# Nanobody replacements against a DUF503 domain-containing protein

The target was a DUF503 domain-containing protein.

Target sequence: MPIGKLTIELSIPHAQSLKDRRQVVRSLKDKLRHAFNASVAEMNEGGTLWNQATLCVAVISSSTQSVAQHLESIDKAASRIASTLSAEIADSYAEILSD

Starting nanobody, numbered sequentially: DVQLVESGGGLVQAGGSLRLSCAASGFTFISYKMYWGRQAPGKGREWVSGISFLAGTTYYADSVKGRFTISRDNAKNTLYLQMNNLKPEDTALYYCARPRRGLGGFGYWGQGTQVTVSS

Here is the predicted structure of the unmutated complex.
């Protein structure tokens, strides 16, 4: 059963507090969960700066091709959603874990 | 070791075309978005183009949009840049790049391939 993992490095250049950061991160997580059959979690909460965050998105599907397509769609959606929140995706990378 | 090896550069007259290739090894190619950058003599590196994991989304600097096309072949671990309607301003050393995991720019890039456009 293949599992896909997308790691998203989020930049929030206008964040001026931990509250600003939390609002952006929560909104992105909620929108991704709502739009996709995916689990979304924040990794290494807070890091060294409040204008950054790392999210991990996981999906399971019946084939590696389906997993890869879902991760591609999620990555595209994450970039679009981040833009609406005045944030940007600084980096992302995909892993497909098959058994 | 991460390795990125560019090829396909050369001397071409303005209006001409070149196709650059970047052979990647030492990492799982499909896991990464990939980029082309360039550096003209006496200038810093300039971002040129980017491509998503499955090539579903492509990105271009305004200066090359409509003239350059990025693509990738994940079965061959190879990144490409088709450059059409070349201008003298496109003269530069062209690099492919893989981002590092984390914020703060590119982590790995090749030695580059020289593109020289004569008028």
């Amino acid at each position: 059963m293949p599992i896909g993992k997308l790691t998203i490095e989020l930049s929030i250049p206008h964040a001026q507090s931990l509250k600003d950061r939390r609002q952006v991160v929560r909104s992105l997580k909620d929108k991704l969960r709502h739009a996709f059959n995916a689990s979304v979690a924040e990794m290494n909460e807070g890091g060294t700066l409040w204008n950054q965050a790392t999210l991990c998105v996981a999906v399971i599907s019946s084939s590696t091709q389906s997993v890869a397509q879902h991760l591609e769609s999620i990555d595209k959606a994450a970039s679009r959603i981040a833009s609406t929140l005045s944030a940007e995706i600084a980096d992302s990378y995909a892993e497909i874990l098959s058994d | 070791d991460v390795q990125l090896v560019e090829s396909g550069g050369g001397l071409v007259q303005a209006g001409g075309s070149l196709r650059l290739s970047c052979a990647a090894s030492g990492f799982t190619f499909i896991s990464y978005k990939m980029y082309w950058g360039r550096q003209a003599p006496g200038k810093g590196r300039e971002w040129v183009s980017g491509i998503s994991f499955l090539a579903g989304t492509t990105y271009y600097a305004d200066s090359v949009k409509g003239r350059f096309t990025i693509s990738r072949d994940n079965a061959k671990n190879t990144l490409y840049l088709q450059m059409n309607n070349l201008k003298p301003e496109d003269t530069a050393l062209y690099y492919c790049a893989r981002p590092r995991r984390g914020l703060g720019g590119f982590g790995y890039w090749g030695q580059g391939t020289q593109v020289t456009v004569s008028s």

All structures and binding effects here were computed, and it would take experiments to confirm them.

## L54Y/G102S

Predicted affinity increased with L54Y/G102S, which became the working design. In CDR2, Leu54 had rested against Ala68, Gln69 and Glu72 on a target helix. Tyr54 kept Ala68 and Glu72 and also reached the target's strand residues Ala94 and Ile96, suggesting that the larger ring bridged helix and strand. Ser102 in CDR3 made no lasting contact, although neighboring Arg101 gained a backbone hydrogen bond to target Ala90. Either replacement could have contributed.

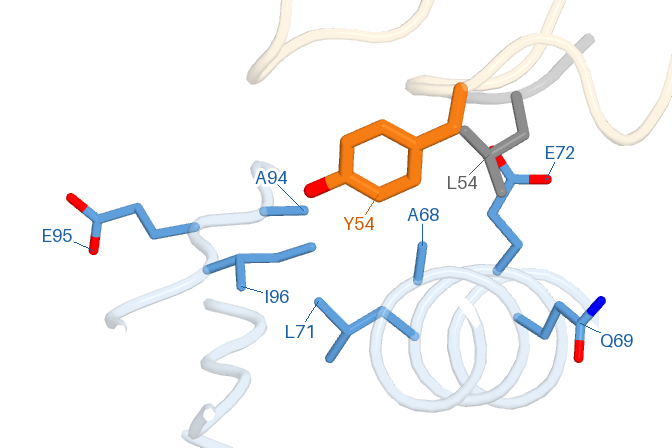
L54Y, with the old side chain gray, the new one orange, and target residues including Glu72, Ala94 and Ile96 blue. These views use one predicted model apiece and draw its polar contacts as dashes; the text goes by what most predictions agree on, which may be fewer bonds.

## S31K/Y54F

S31K/Y54F left computed binding about the same and was not kept. In CDR1, Lys31 preserved the backbone pairing with target Ala94, trading serine's additional hydrogen bond for a salt bridge to target Glu95. Phe54 retained the tyrosine's contacts and added target Leu71. The Tyr54 hydroxyl seemed dispensable at this stage, unless the two replacements offset each other.

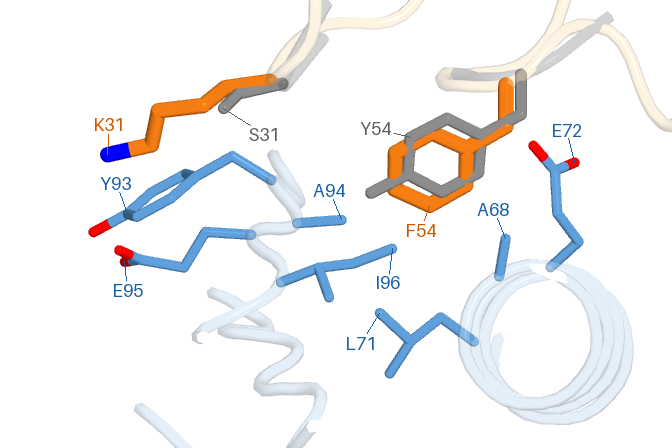
S31K/Y54F beside target Leu71, Glu72, Ala94 and Glu95.

## Y32V

With Y32V, the nanobody was far less likely to bind, by the model, so Tyr32 stayed. This CDR1 ring had lain against target Tyr93. The variant could not be placed reliably on the target, leaving its contacts unknown, but a short, branched valine would plausibly fail to reproduce that aromatic contact.

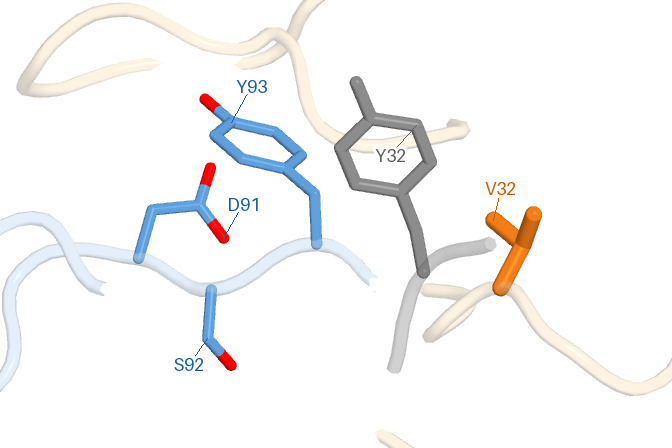
Y32V near target Asp91, Ser92 and Tyr93.

## Y32F/F53Y

The pair Y32F/F53Y was computed to be strongly unfavorable and was dropped. It removed a hydroxyl from the ring facing target Tyr93 and added one to CDR2's Phe53, which had nestled among target Leu6, Asp75, Ser92, Tyr93 and Ala94. No dependable binding geometry emerged. An extra polar group may have fitted poorly in that pocket, though the two effects could not be separated.

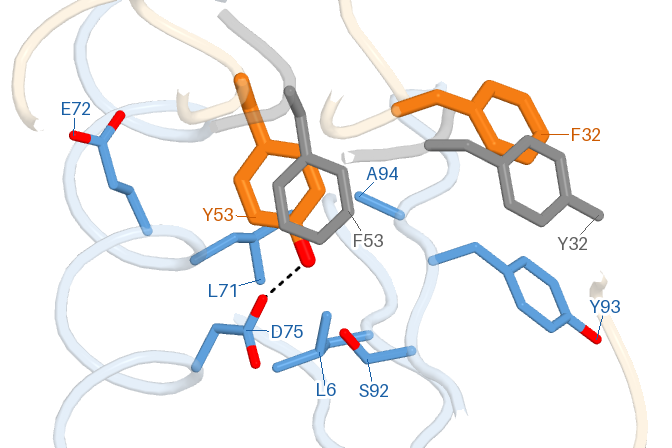
Y32F/F53Y with target Leu6, Asp75 and Tyr93.

## F29I

Computed binding went up with F29I, and it joined the working design. Neither phenylalanine nor isoleucine at this CDR1 position touched the target consistently. The differences appeared in CDR2: Phe53 exchanged target Ser92 and Tyr93 for the helix residues Leu71 and Glu72, while Tyr54 picked up target Glu95. The benefit was probably indirect, perhaps through the way the loops settled together.

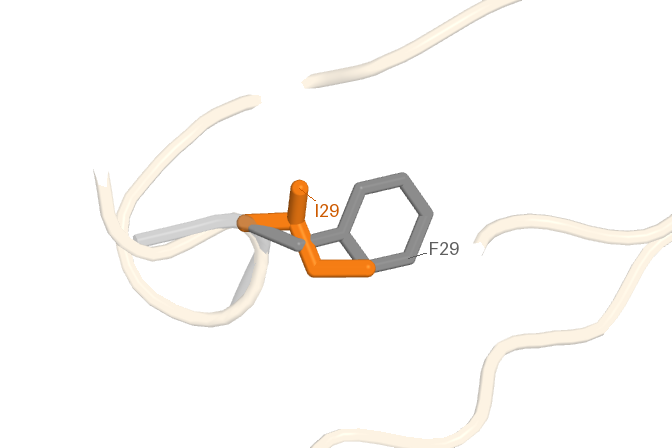
F29I, with no target residue close enough to be drawn.

## R98H/P99H

R98H/P99H was expected to hurt binding and was set aside. Both original CDR3 residues had only grazed target Asp91. His99 made fuller contact with it, but His98 had no stable partner, and the binder's Arg100 lost both its salt bridge to target Glu9 and its packing against Asp91. Removing the proline or adding two rings may have repositioned the loop.

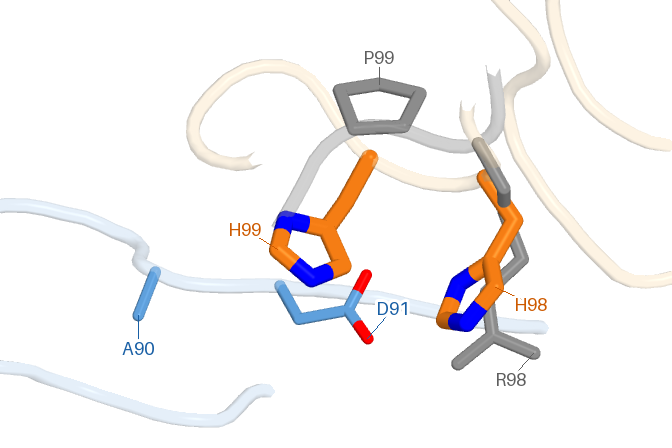
R98H/P99H next to target Ala90 and Asp91.

## F53Y/Y54M

Predicted affinity decreased sharply with F53Y/Y54M, so the working design stood. Tyr53 formed hydrogen bonds to target Asp75 and the Leu71 backbone, but lost phenylalanine's packing against Leu71, Glu72 and Asp75. Met54 still lay along the target strand, without the hydrogen bond Tyr54 had by then made to the Ile96 backbone. New polar contacts apparently did not repay these losses, though neither replacement was isolated.

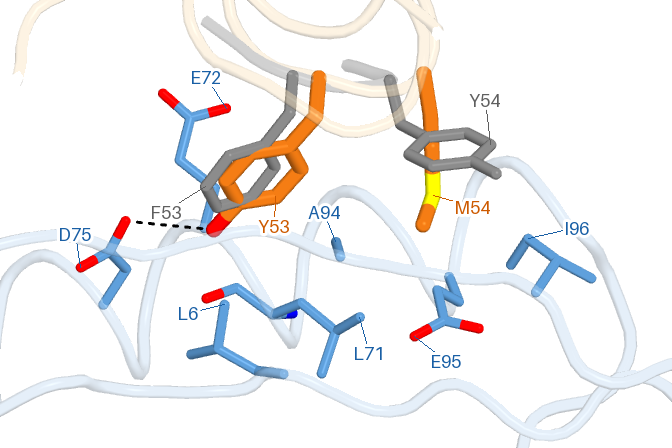
F53Y/Y54M among target Leu71, Asp75, Ala94 and Ile96.

## R101Y/L103N

R101Y/L103N was computed to be roughly neutral and was not carried forward. Tyr101 made the same backbone-to-backbone hydrogen bond with target Ala90 as arginine had, an interaction that needs no particular side chain. Further along CDR3, neither Leu103 nor Asn103 engaged the target steadily.

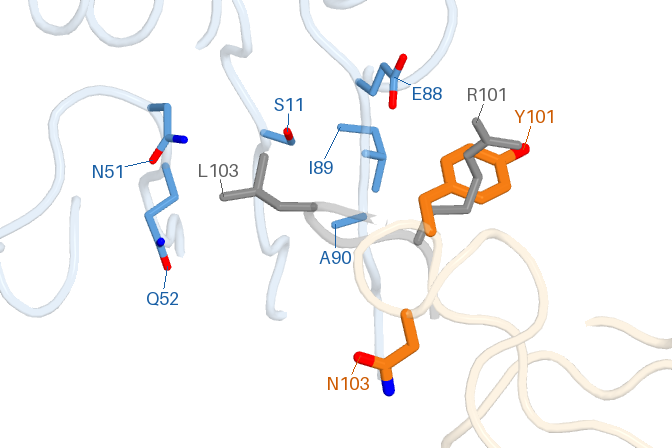
R101Y/L103N near target Glu88, Ile89 and Ala90.

## R100V

Predicted affinity hardly moved with R100V, and the working design kept its arginine. Arg100 had formed salt bridges to target Glu9 and Asp91, whereas valine only leaned against Asp91. Those charge pairs seemed to add little overall, as can happen when water competes well for both partners.

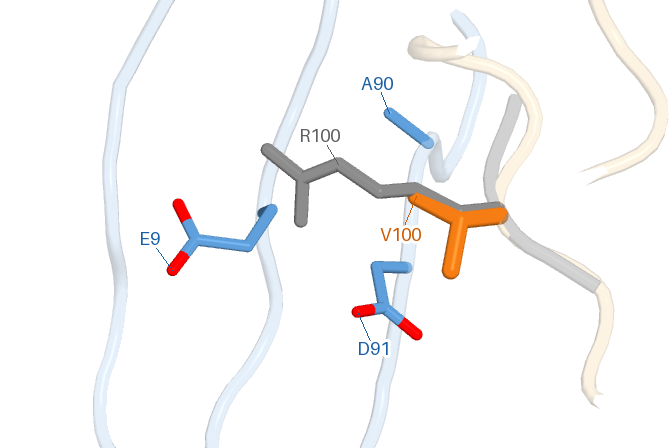
R100V with target Glu9, Ala90 and Asp91.

## R101Q

The R101Q variant was about as likely to bind as the working design, by the model, and was not adopted. Glutamine preserved the backbone hydrogen bond to target Ala90 and added some packing there. Together with the earlier tyrosine, this suggested that binder position 101 worked mainly through its backbone.

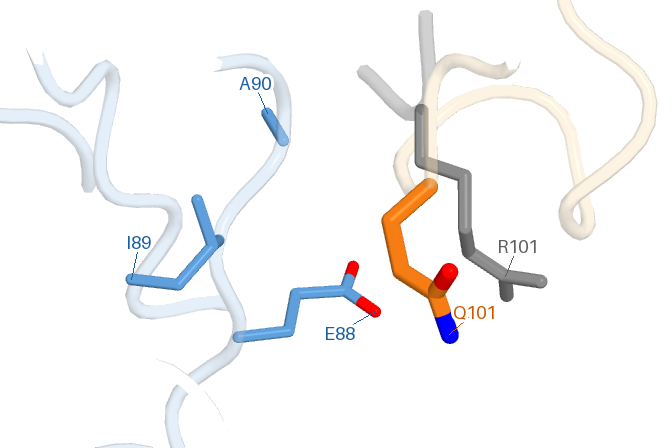
R101Q alongside target Glu88, Ile89 and Ala90.

## S31F

Computed binding went down with S31F, so serine remained. Phe31 kept the backbone pairing with target Ala94 but could not supply serine's side-chain hydrogen bond, and the binder's Ser52 lost its bond to target Glu72. Lys31 had also given up the serine bond, but had gained a salt bridge. The phenyl ring apparently offered no such compensation.

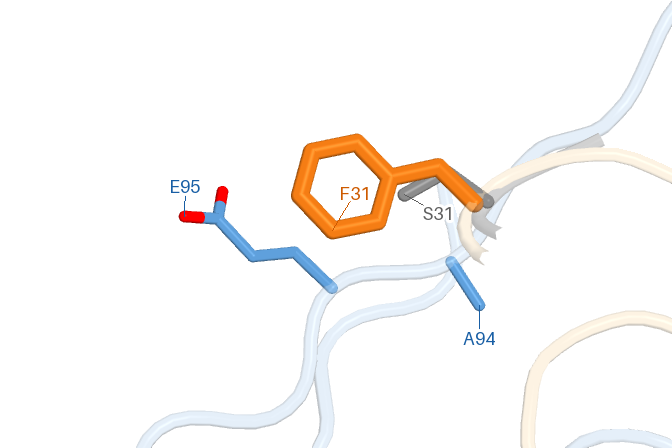
S31F beside target Ala94 and Glu95.

## F53R/P99Y

F53R/P99Y was expected to hurt binding severely and was discarded. Phe53 had sat between the target's helix and sheet, touching Leu6, Leu71 and Ala94 among others, while Pro99 only brushed target Asp91. The variant yielded no trustworthy complex. Burying a charge in the Phe53 pocket was a plausible cause, although the bulky Tyr99 may have contributed.

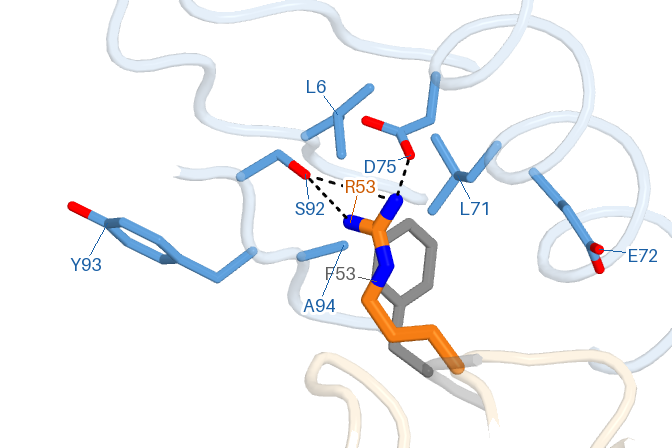
F53R amid target Leu6, Leu71, Asp75 and Ala94.

## R98N/P99E

R98N/P99E was computed to be favorable and entered the working design. Asn98, like arginine, only skimmed target Asp91, and Glu99 had no persistent contact, so their own interactions did not explain the gain. Elsewhere in the binder, Lys33 added a salt bridge to target Glu72 and Phe53 regained target Ser92 and Tyr93, while Ala55, Thr57 and Tyr59 each lost a contact. The nanobody may have seated itself a little differently.

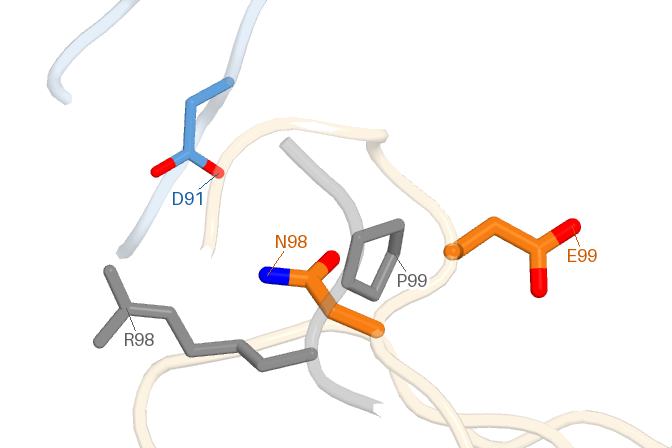
R98N/P99E near target Asp91.

## Y32H

With Y32H, predicted affinity decreased, and tyrosine was retained. His32 still met target Tyr93, but the binder's Lys33 lost its salt bridge to target Glu72, and Phe53 lost touch with Glu72 and Ser92. The contacts of binder Ala55, Thr57 and Tyr59 returned. The smaller, more polar ring seemed to undo much of the preceding rearrangement.

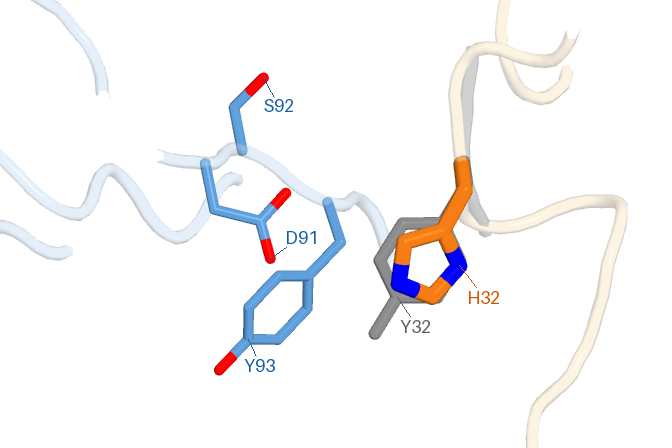
Y32H with target Asp91, Ser92 and Tyr93.

## F53Y/G56D

F53Y/G56D made binding far less likely, by the model, and was rejected. Phe53 had filled its pocket, and the Gly56 backbone had hydrogen-bonded to target Gln69. The variant's placement was too uncertain to interpret. Aspartate might have strained CDR2 or repelled target Glu72, but every variant containing Tyr53 had fared badly, which cast suspicion on the added hydroxyl.

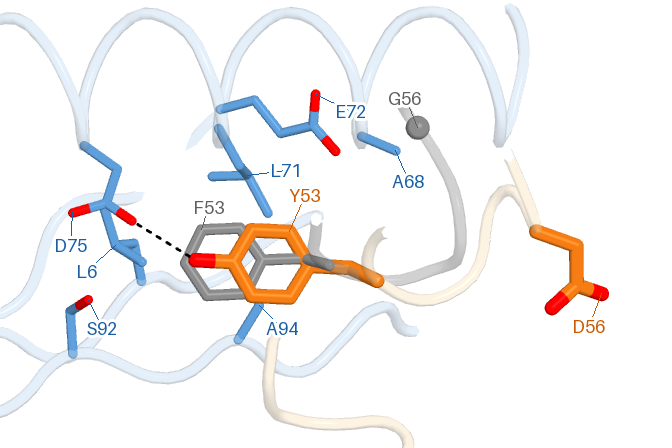
F53Y/G56D near target Ala68, Leu71, Glu72 and Asp75.

## Y54R

Computed binding fell steeply with Y54R, which was not kept. Tyr54 had covered target Ala94, Glu95 and Ile96 and hydrogen-bonded to the Ile96 backbone. No reliable arrangement was found for arginine. Despite the nearby glutamates, this patch probably suited a broad ring better than a flexible, charged chain.

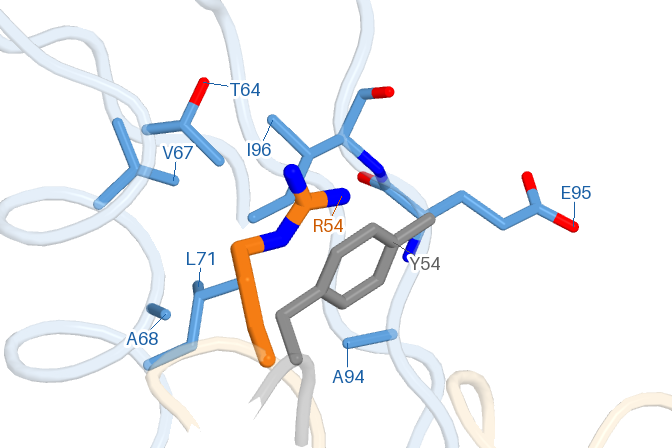
Y54R laid onto the earlier design's pose, with target Ala68, Leu71, Glu95 and Ile96.

## F53G

F53G was computed to be highly unfavorable, and phenylalanine stayed. Its ring had touched target Leu6, the helix residues Leu71, Glu72 and Asp75, and the strand from Ser92 to Ala94. The glycine variant had no well-defined position on the target. It presumably left the pocket empty and may also have loosened CDR2.

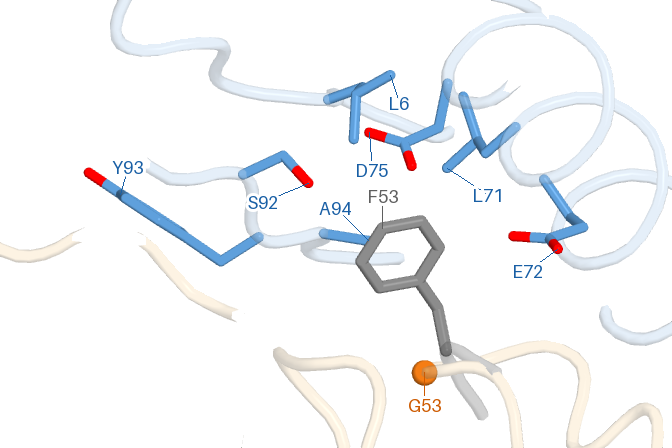
F53G laid onto the earlier design's pose, with target Leu6, Leu71 and Ala94.

## F53I/N98R

A large decrease in predicted affinity followed F53I/N98R, leaving the working design unchanged. Of phenylalanine's target partners, Ile53 reached only Leu71. The restored Arg98 formed a salt bridge with target Asp91, but binder Lys33, Gly56 and Tyr59 lost contacts with the target helix. Hydrophobicity alone seemed insufficient at position 53, although reverting position 98 could have shared the blame.

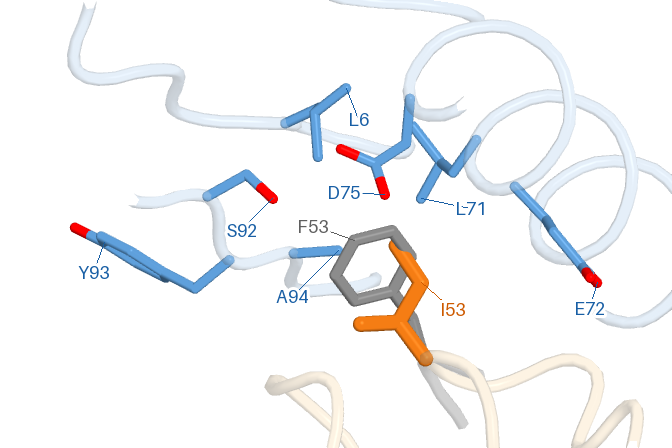
F53I among target Leu6, Leu71, Asp75 and Ala94.

## L54Y/G102S/F29I/R98N/P99E

The best design overall combined L54Y/G102S, F29I and R98N/P99E. It was far more likely to bind than the starting nanobody, by the model, and its interface was predicted with moderate confidence.

Final sequence: DVQLVESGGGLVQAGGSLRLSCAASGFTIISYKMYWGRQAPGKGREWVSGISFYAGTTYYADSVKGRFTISRDNAKNTLYLQMNNLKPEDTALYYCANERRSLGGFGYWGQGTQVTVSS

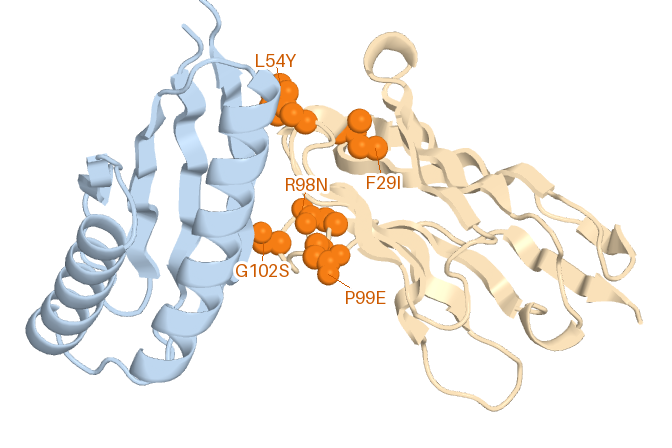
The final complex, with the target pale blue, the binder pale orange and side chains that differ from the start as orange spheres.

The predictions favored a binder that set aromatic rings between the target's helix and its Ser92 to Ile96 strand. Binder position 53 called for phenylalanine, since every variant that replaced it did much worse. Position 54 suited tyrosine, with phenylalanine apparently tolerated. In CDR1, the preference was for Tyr32 against target Tyr93 and for Ser31 hydrogen-bonded to the target's Ala94 backbone. Binder Lys33 paired with target Glu72 and Asp75, though it was never varied.

Away from that core, the predictions favored binder Ile29 and the Asn98/Glu99 pair, probably for indirect reasons, and were largely indifferent to the side chains tried at 100, 101 and 103. They argued against shrinking Tyr32, placing phenylalanine at 31 or arginine at 54, putting histidines at both 98 and 99, and giving up the close fit of Phe53 for extra polar contacts.